Student: How does a binder grip a helical surface where greasy side chains lie among charged ones, covering the first without stranding the second? Our target is the core-binding domain of the tyrosine recombinase XerD from Leptospira interrogans.

Target: SSHNNLLQNFQEYLSVEKGLSDNSIYSYGYDLNKFKNFLEKEHIDFLKVQADDIMRFLNEEKDRKISSKTIAREVVAIRQFYKFLK

Starting nanobody: EVQLVESGGRLVRTGGSLRLSCAASGSISGIFLMGWFRQAPGKEREVVALIESEGGYTWHADFVKGRFTISRDNAKNTVYLQMNSLKPEDTAVYYCAAFSWTKDDDYWGQGTQVTVSS

Modelled complex:
């Protein structure tokens, strides 16, 4: 899908332009793939995400008992991805 | 650019209360999310509470349920964390953070130390 292409482009950017380690790139991909799946389920365009969409995703993670440390990492990953897109 | 200035961290007794403040200044129109994070020595940083810039939605971690409340004063561009029923495990440096849709980096304050003792 177009969402998969955007994530692939971001991961390539991290590897080629930023020179991040394979572990860091994998972690970003892991976190963002969960967010992508949420957006697809909710029929939300990746490029039109609003802050309340992010908050709803984070509430679902909390309901699944995902740790506050992981949620902090997810917030940062989502922000870095949208920095890349802009 | 955005600057975040935290204040309010101090030593308090177990069961006590404390209010942290985070004043945002500068080019703040692009910020969509603000919040409080904390980090104790040797631990990973963790999210405490988040608040949407507009719309008023808030999010709180399960470990603070009912004890901490995030709020904001839009006129002052200031975010607060009201901390009640403090426990020794709440001891940490508390950081204010702001997240923007622009290409700028994420914005973090210098941190404010909260210490909870008997």
């Amino acid at each position: 899908s177009s969402h998969n292409n955007l994530l692939q482009n971001f991961q390539e950017y991290l590897s080629v332009e930023k020179g991040l380690s394979d572990n860091s790139i994998y972690s970003y991909g892991y976190d963002l793939n969960k967010f992508k799946n949420f957006l697809e389920k909710e029929h939300i365009d990746f490029l039109k995400v609003q802050a309340d969409d992010i908050m709803r995703f984070l509430n679902e993670e909390k309901d699944r008992k995902i740790s506050s440390k992981t949620i902090a990492r997810e917030v940062v990953a989502i922000r870095q991805f949208y920095k890349f897109l802009k | 650019e955005v600057q975040l200035v935290e204040s309010g961290g101090r030593l308090v007794r177990t069961g006590g209360s404390l209010r942290l403040s985070c004043a945002a200044s500068g080019s703040i129109s692009g910020i969509f999310l603000m919040g409080w994070f904390r980090q104790a020595p040797g631990k990973e940083r963790e999210v405490v509470a988040l608040i949407e810039s507009e719309g008023g939605y808030t999010w709180h971690a399960d470990f603070v349920k009912g004890r901490f409340t995030i709020s904001r004063d839009n006129a002052k561009n200031t975010v607060y964390l009201q901390m009640n029923s403090l426990k020794p495990e709440d001891t940490a440096v508390y950081y204010c953070a702001a997240f923007s849709w622009t290409k700028d980096d994420d914005y973090w304050g210098q941190g404010t130390q909260v210490t909870v003792s008997s």

Tutor: Every structure and binding outcome here comes from computation rather than experiment. Numbering runs sequentially along each chain, not by an antibody scheme, and mutations are always the binder's. Each variant is compared with the parent sequence, the best design so far.

Student: Is the S100->D variant predicted to bind more strongly?

Tutor: No, more weakly. In CDR3, S100 hydrogen-bonds through its backbone to target R79. Aspartate might seem a natural partner for arginine, but the variant has no reliable pose to explain the loss.

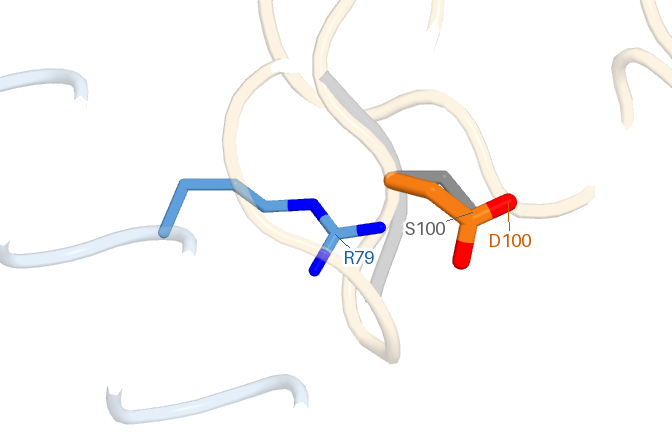
S100->D overlaid on the parent pose beside target R79, with the old side chain gray, the new orange and target residues blue. Throughout, dashed lines are the polar contacts of just the one model drawn; the discussion ignores those that don't recur across predictions.

Student: True or false: L33->R + E52->D and the parent sequence bind about equally.

Tutor: False; predicted binding is far worse. Binder L33 rests on target M55, and binder E52 on target A51 and D52. No convincing complex forms, perhaps because a charge replaces a hydrophobic contact while acid still faces acid.

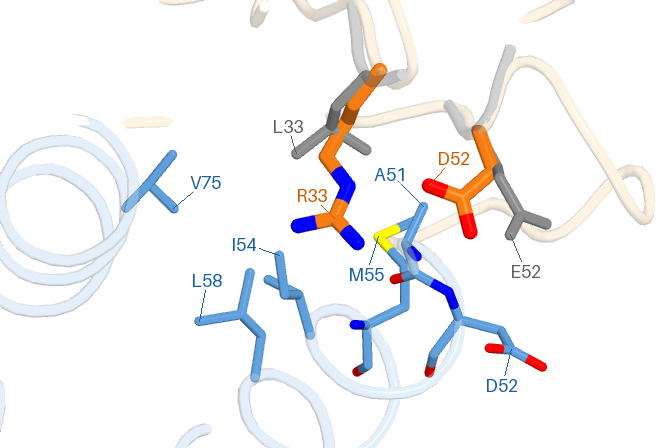
L33->R + E52->D overlaid on the parent pose near target A51, D52 and M55.

Student: Does L33->I + K103->A improve affinity?

Tutor: No, modelled affinity is about equal, so the parent stays. Isoleucine keeps target M55 and adds I54. Binder K103 only grazes the target, and alanine there bonds to target R79 through its backbone.

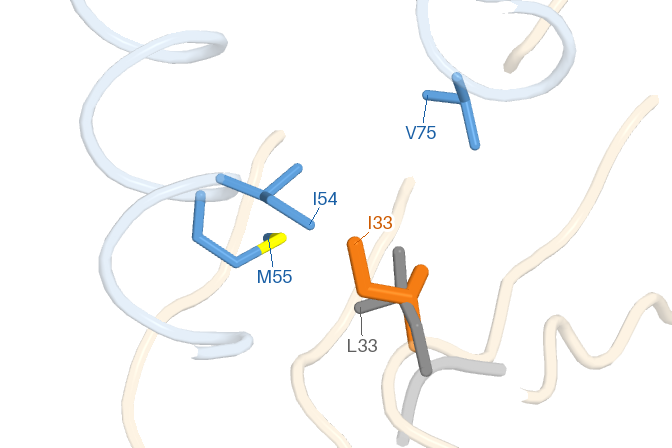
L33->I with target I54, M55 and V75.

Student: Is T102->I a stronger binder?

Tutor: No, it is predicted to be weaker, with an uncertain pose. Binder T102 meets target R79 through its backbone, which isoleucine could also do, so that contact doesn't explain it.

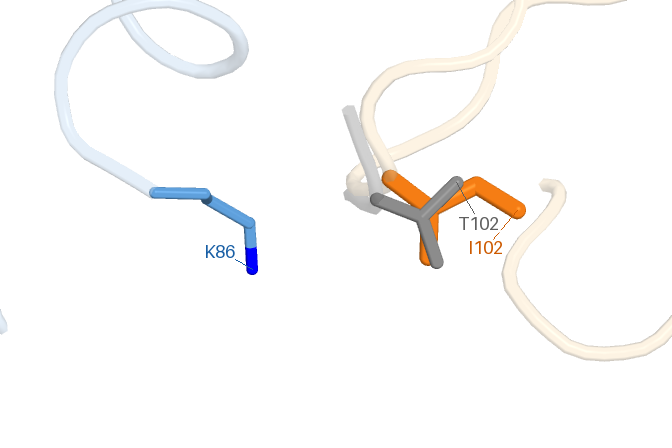
T102->I with target K86.

Student: Suppose I claim L33->E + D104->N leaves binding about the same.

Tutor: False; computed binding is worse, and the binder cannot be placed reliably. Binder D104 bonds to target R79 by its backbone, while L33 covers target M55. A charge beside methionine may be costly, but neither mutation is tested alone.

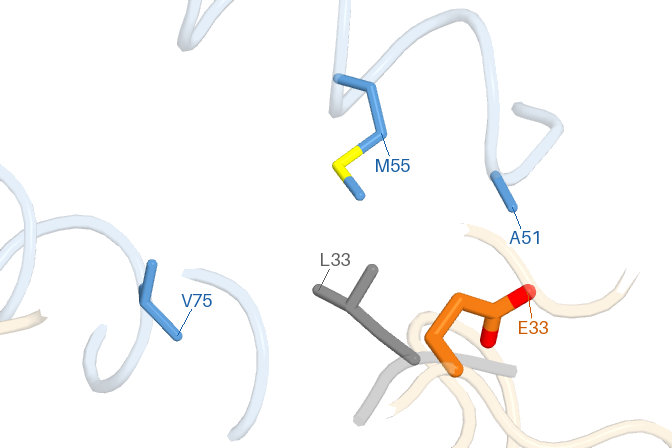
L33->E with target A51, M55 and V75.

Student: Does I51->W + T102->Q give better affinity?

Tutor: Yes, better predicted affinity, and this becomes the parent sequence. Binder I51 grazes target M55, W51 makes no lasting contact, and Q102 keeps the backbone bond to target R79. Elsewhere, binder E46 gains a salt bridge to target K69, and binder E52 trades its hydrogen bond and charge repulsion with target D52 for packing on M55. The benefit may be indirect.

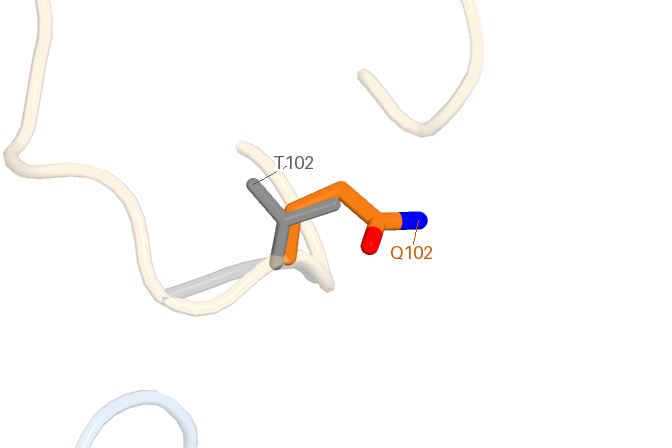
T102->Q, with no target residue close enough to draw.

Student: Is L33->A + D105->S a stronger binder?

Tutor: No, it is modelled as weaker, in a different pose. Binder position 33 moves from target M55 to V76, and position 105 loses its salt bridge to target K83 and backbone bond to R79. Either change could be responsible.

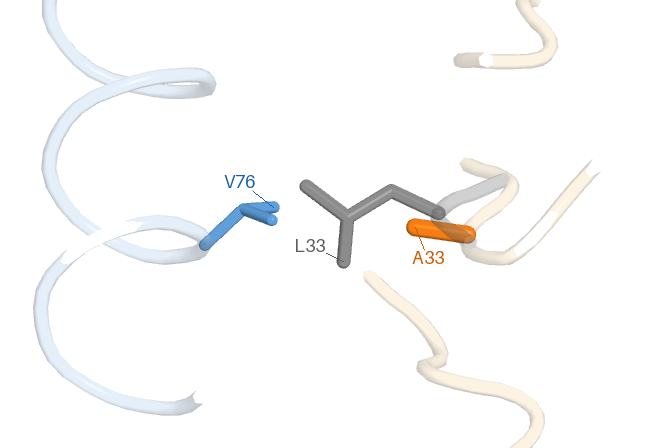
L33->A with target V76, the parent overlaid on the new pose.

Student: True or false: Y57->K binds about as well as the parent sequence.

Tutor: False; it is predicted to bind far better, and is carried forward. In CDR2, tyrosine only brushes target M55, whereas lysine lies against target D52 and forms a salt bridge. Giving that acid a positive partner probably explains the gain.

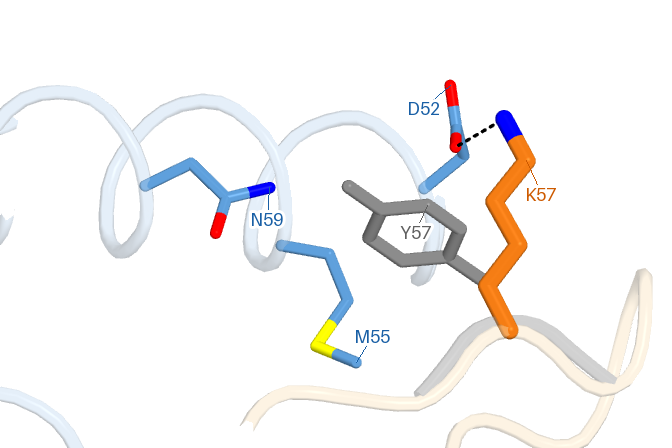
Y57->K with target D52, M55 and N59.

Student: Does W51->I + E52->L + W59->L improve affinity?

Tutor: Yes, computed affinity improves, making this the new parent. Position 51 reverts to isoleucine, grazing target M55. Binder L52 covers target A51, D52 and M55 without glutamate's repulsion from D52. Binder L59 retains target L58, N59 and K62, giving up tryptophan's hydrogen bonds and its contacts with M55 and I71. Removing the repulsion plausibly helps, though the credit can't be divided.

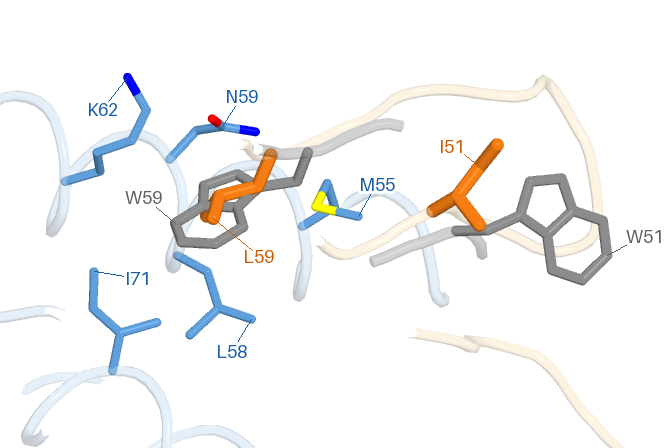
W51->I + W59->L with target M55, L58, N59, K62 and I71.

Student: Is K57->I + D105->W a stronger binder?

Tutor: No, it is expected to be far weaker, and has no dependable pose. Both mutations remove salt-bridging side chains, probably leaving target D52 and K83 without partners.

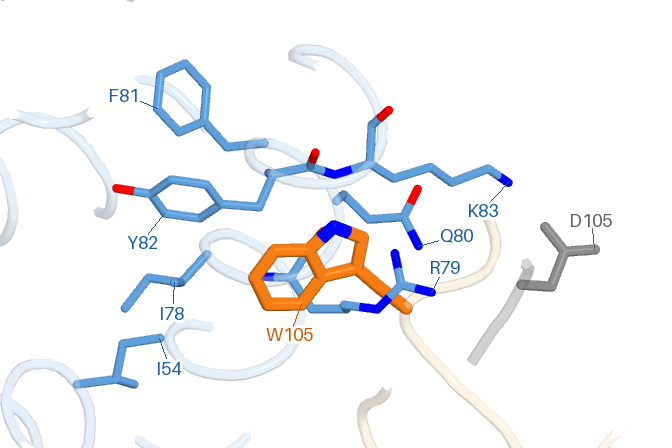
D105->W overlaid on the parent pose near target R79, Y82 and K83.

Student: True or false: W101->Q + D106->W binds about like the parent.

Tutor: False; modelled binding is far worse, and the pose shifts. Binder W101 lies against target Q50, A51, I54 and Y82, while glutamine turns to R79. Binder D106 pairs with target R79 and hydrogen-bonds to Q80, while tryptophan goes to A72 and V75. The new contacts apparently cannot replace the old.

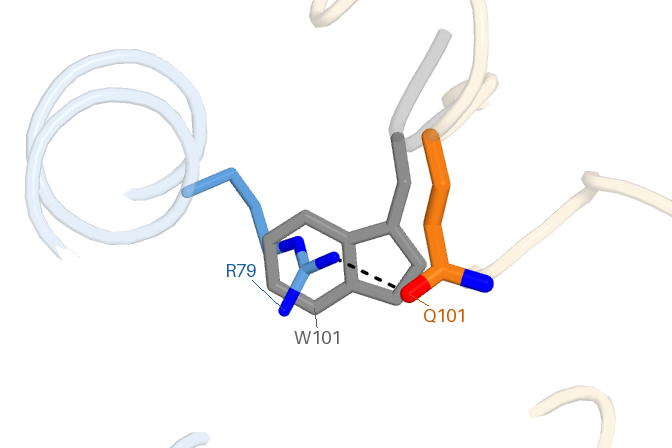
W101->Q with target R79, the parent overlaid on the new pose.

Student: Does F32->L + S100->G give better affinity?

Tutor: No, poorer predicted affinity. Leucine keeps target A51 but loses I54. Glycine preserves the backbone bond to target R79, yet neighbouring CDR3 contacts with target Y82, K83 and Q80 are lost, possibly because the loop loosens.

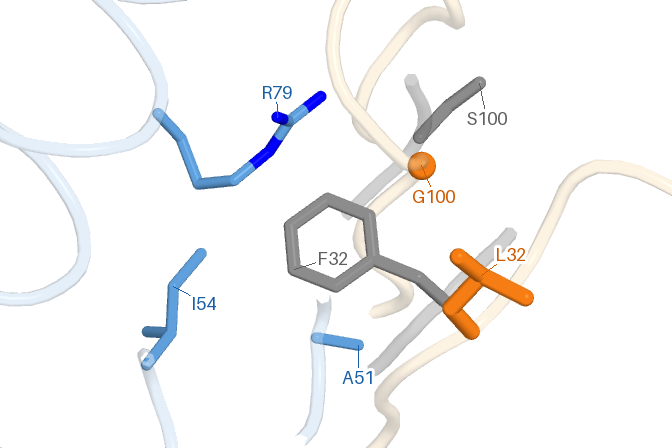
F32->L + S100->G with target A51, I54 and R79.

Student: Is L59->D a stronger binder?

Tutor: No, the prediction is far weaker, with no settled pose. Leucine sits against target L58, N59 and K62. Burying a carboxylate there probably costs more than the nearby lysine repays.

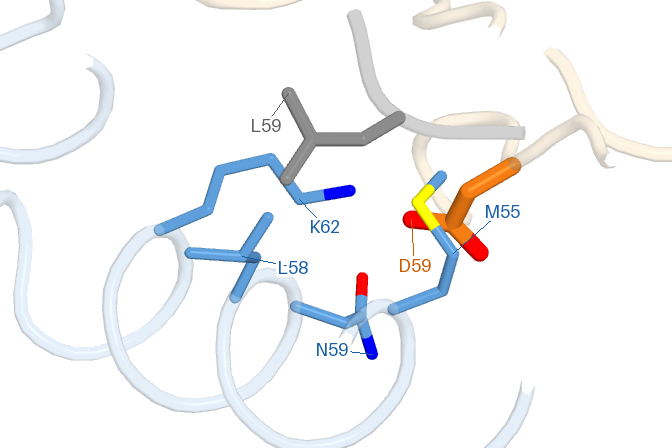
L59->D with target M55, L58, N59 and K62.

Student: True or false: Q102->D and the parent bind about equally.

Tutor: True, as predicted binding goes, and Q102 stays. Both residues make the backbone bond to target R79. Given the isoleucine result, this position may simply prefer polar side chains.

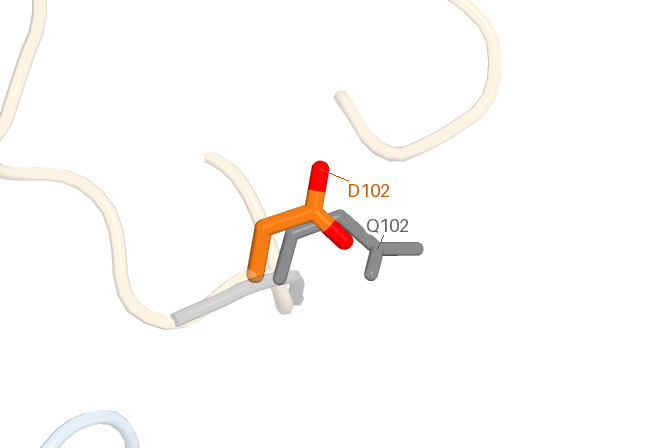
Q102->D, with no target residue close enough to draw.

Student: Does L50->E + D105->S improve affinity?

Tutor: No, computed affinity is far poorer, and no reliable pose emerges. A charge replaces the leucine on target M55, and the salt bridge to target K83 loses its acid. Both could hurt.

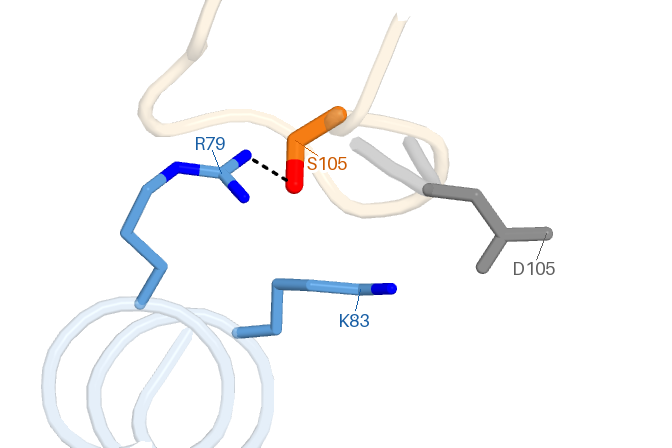
D105->S with target R79 and K83.

Student: Is L50->I + S100->T + D106->I a stronger binder?

Tutor: No, it is predicted to be far weaker, without a credible pose. In the parent, L50 touches target M55, and S100 and D106 hold target R79. Losing the salt bridge is a likely cause, though the branched replacements may also fit poorly.

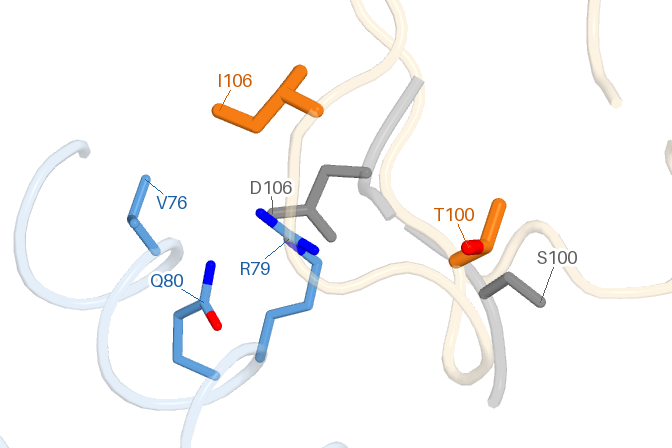
S100->T + D106->I with target V76, R79 and Q80.

Student: True or false: L59->G leaves binding about equal.

Tutor: False; modelled binding is far worse, and the pose is uncertain. Glycine has no side chain to lay against target L58, N59 and K62. Since tryptophan and leucine both serve and aspartate doesn't, hydrophobic bulk seems to matter here.

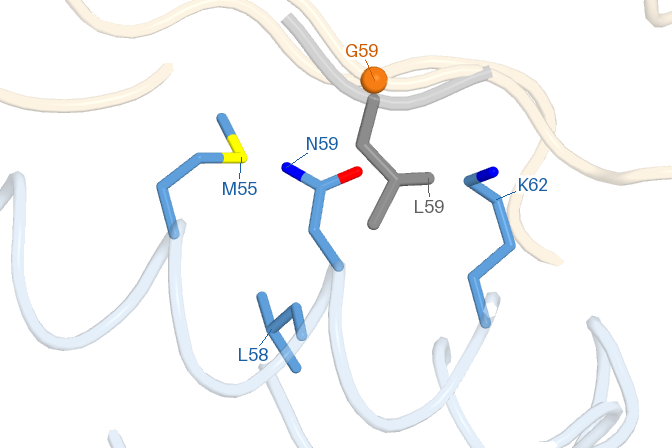
L59->G overlaid on the parent pose near target M55, L58, N59 and K62.

Student: Which design ranks best overall?

Tutor: The one carrying E52->L + Y57->K + W59->L + T102->Q. It is predicted to bind far better than the start, with a confidently modelled interface.

Its sequence: EVQLVESGGRLVRTGGSLRLSCAASGSISGIFLMGWFRQAPGKEREVVALILSEGGKTLHADFVKGRFTISRDNAKNTVYLQMNSLKPEDTAVYYCAAFSWQKDDDYWGQGTQVTVSS

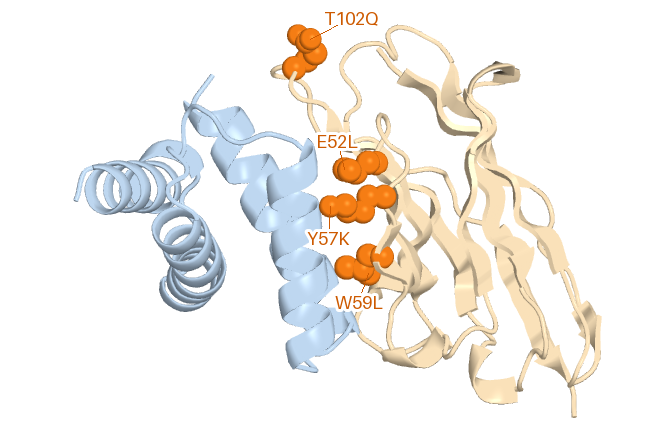
The final complex, with the target pale blue, the binder pale orange and side chains that differ from the start as orange spheres.

Student: What does this target want from a binder?

Tutor: The predictions favor hydrophobic cover bordered by matched charges. In CDR2, that means leucines at 50 and 52 over target M55, a substantial nonpolar residue at 59, and lysine at 57 facing target D52. The evidence is clearest for 57 and 59, where single mutations have large effects.

In CDR3, they favor serine at 100, tryptophan at 101 against target I54 and Y82, a polar residue at 102, and aspartates at 105 and 106 for target K83 and R79. Support for the tryptophan and aspartates comes from combined mutations. Binder F32 adds packing on target A51 and I54, while framework F37, E46 and V47, never varied, hold the target stretch from S68 to V75.

The predictions argue against putting charges on the hydrophobic contacts around target M55, facing target D52 with an acid, stripping the side chain from binder position 59, or trading salt bridges for hydrophobic bulk.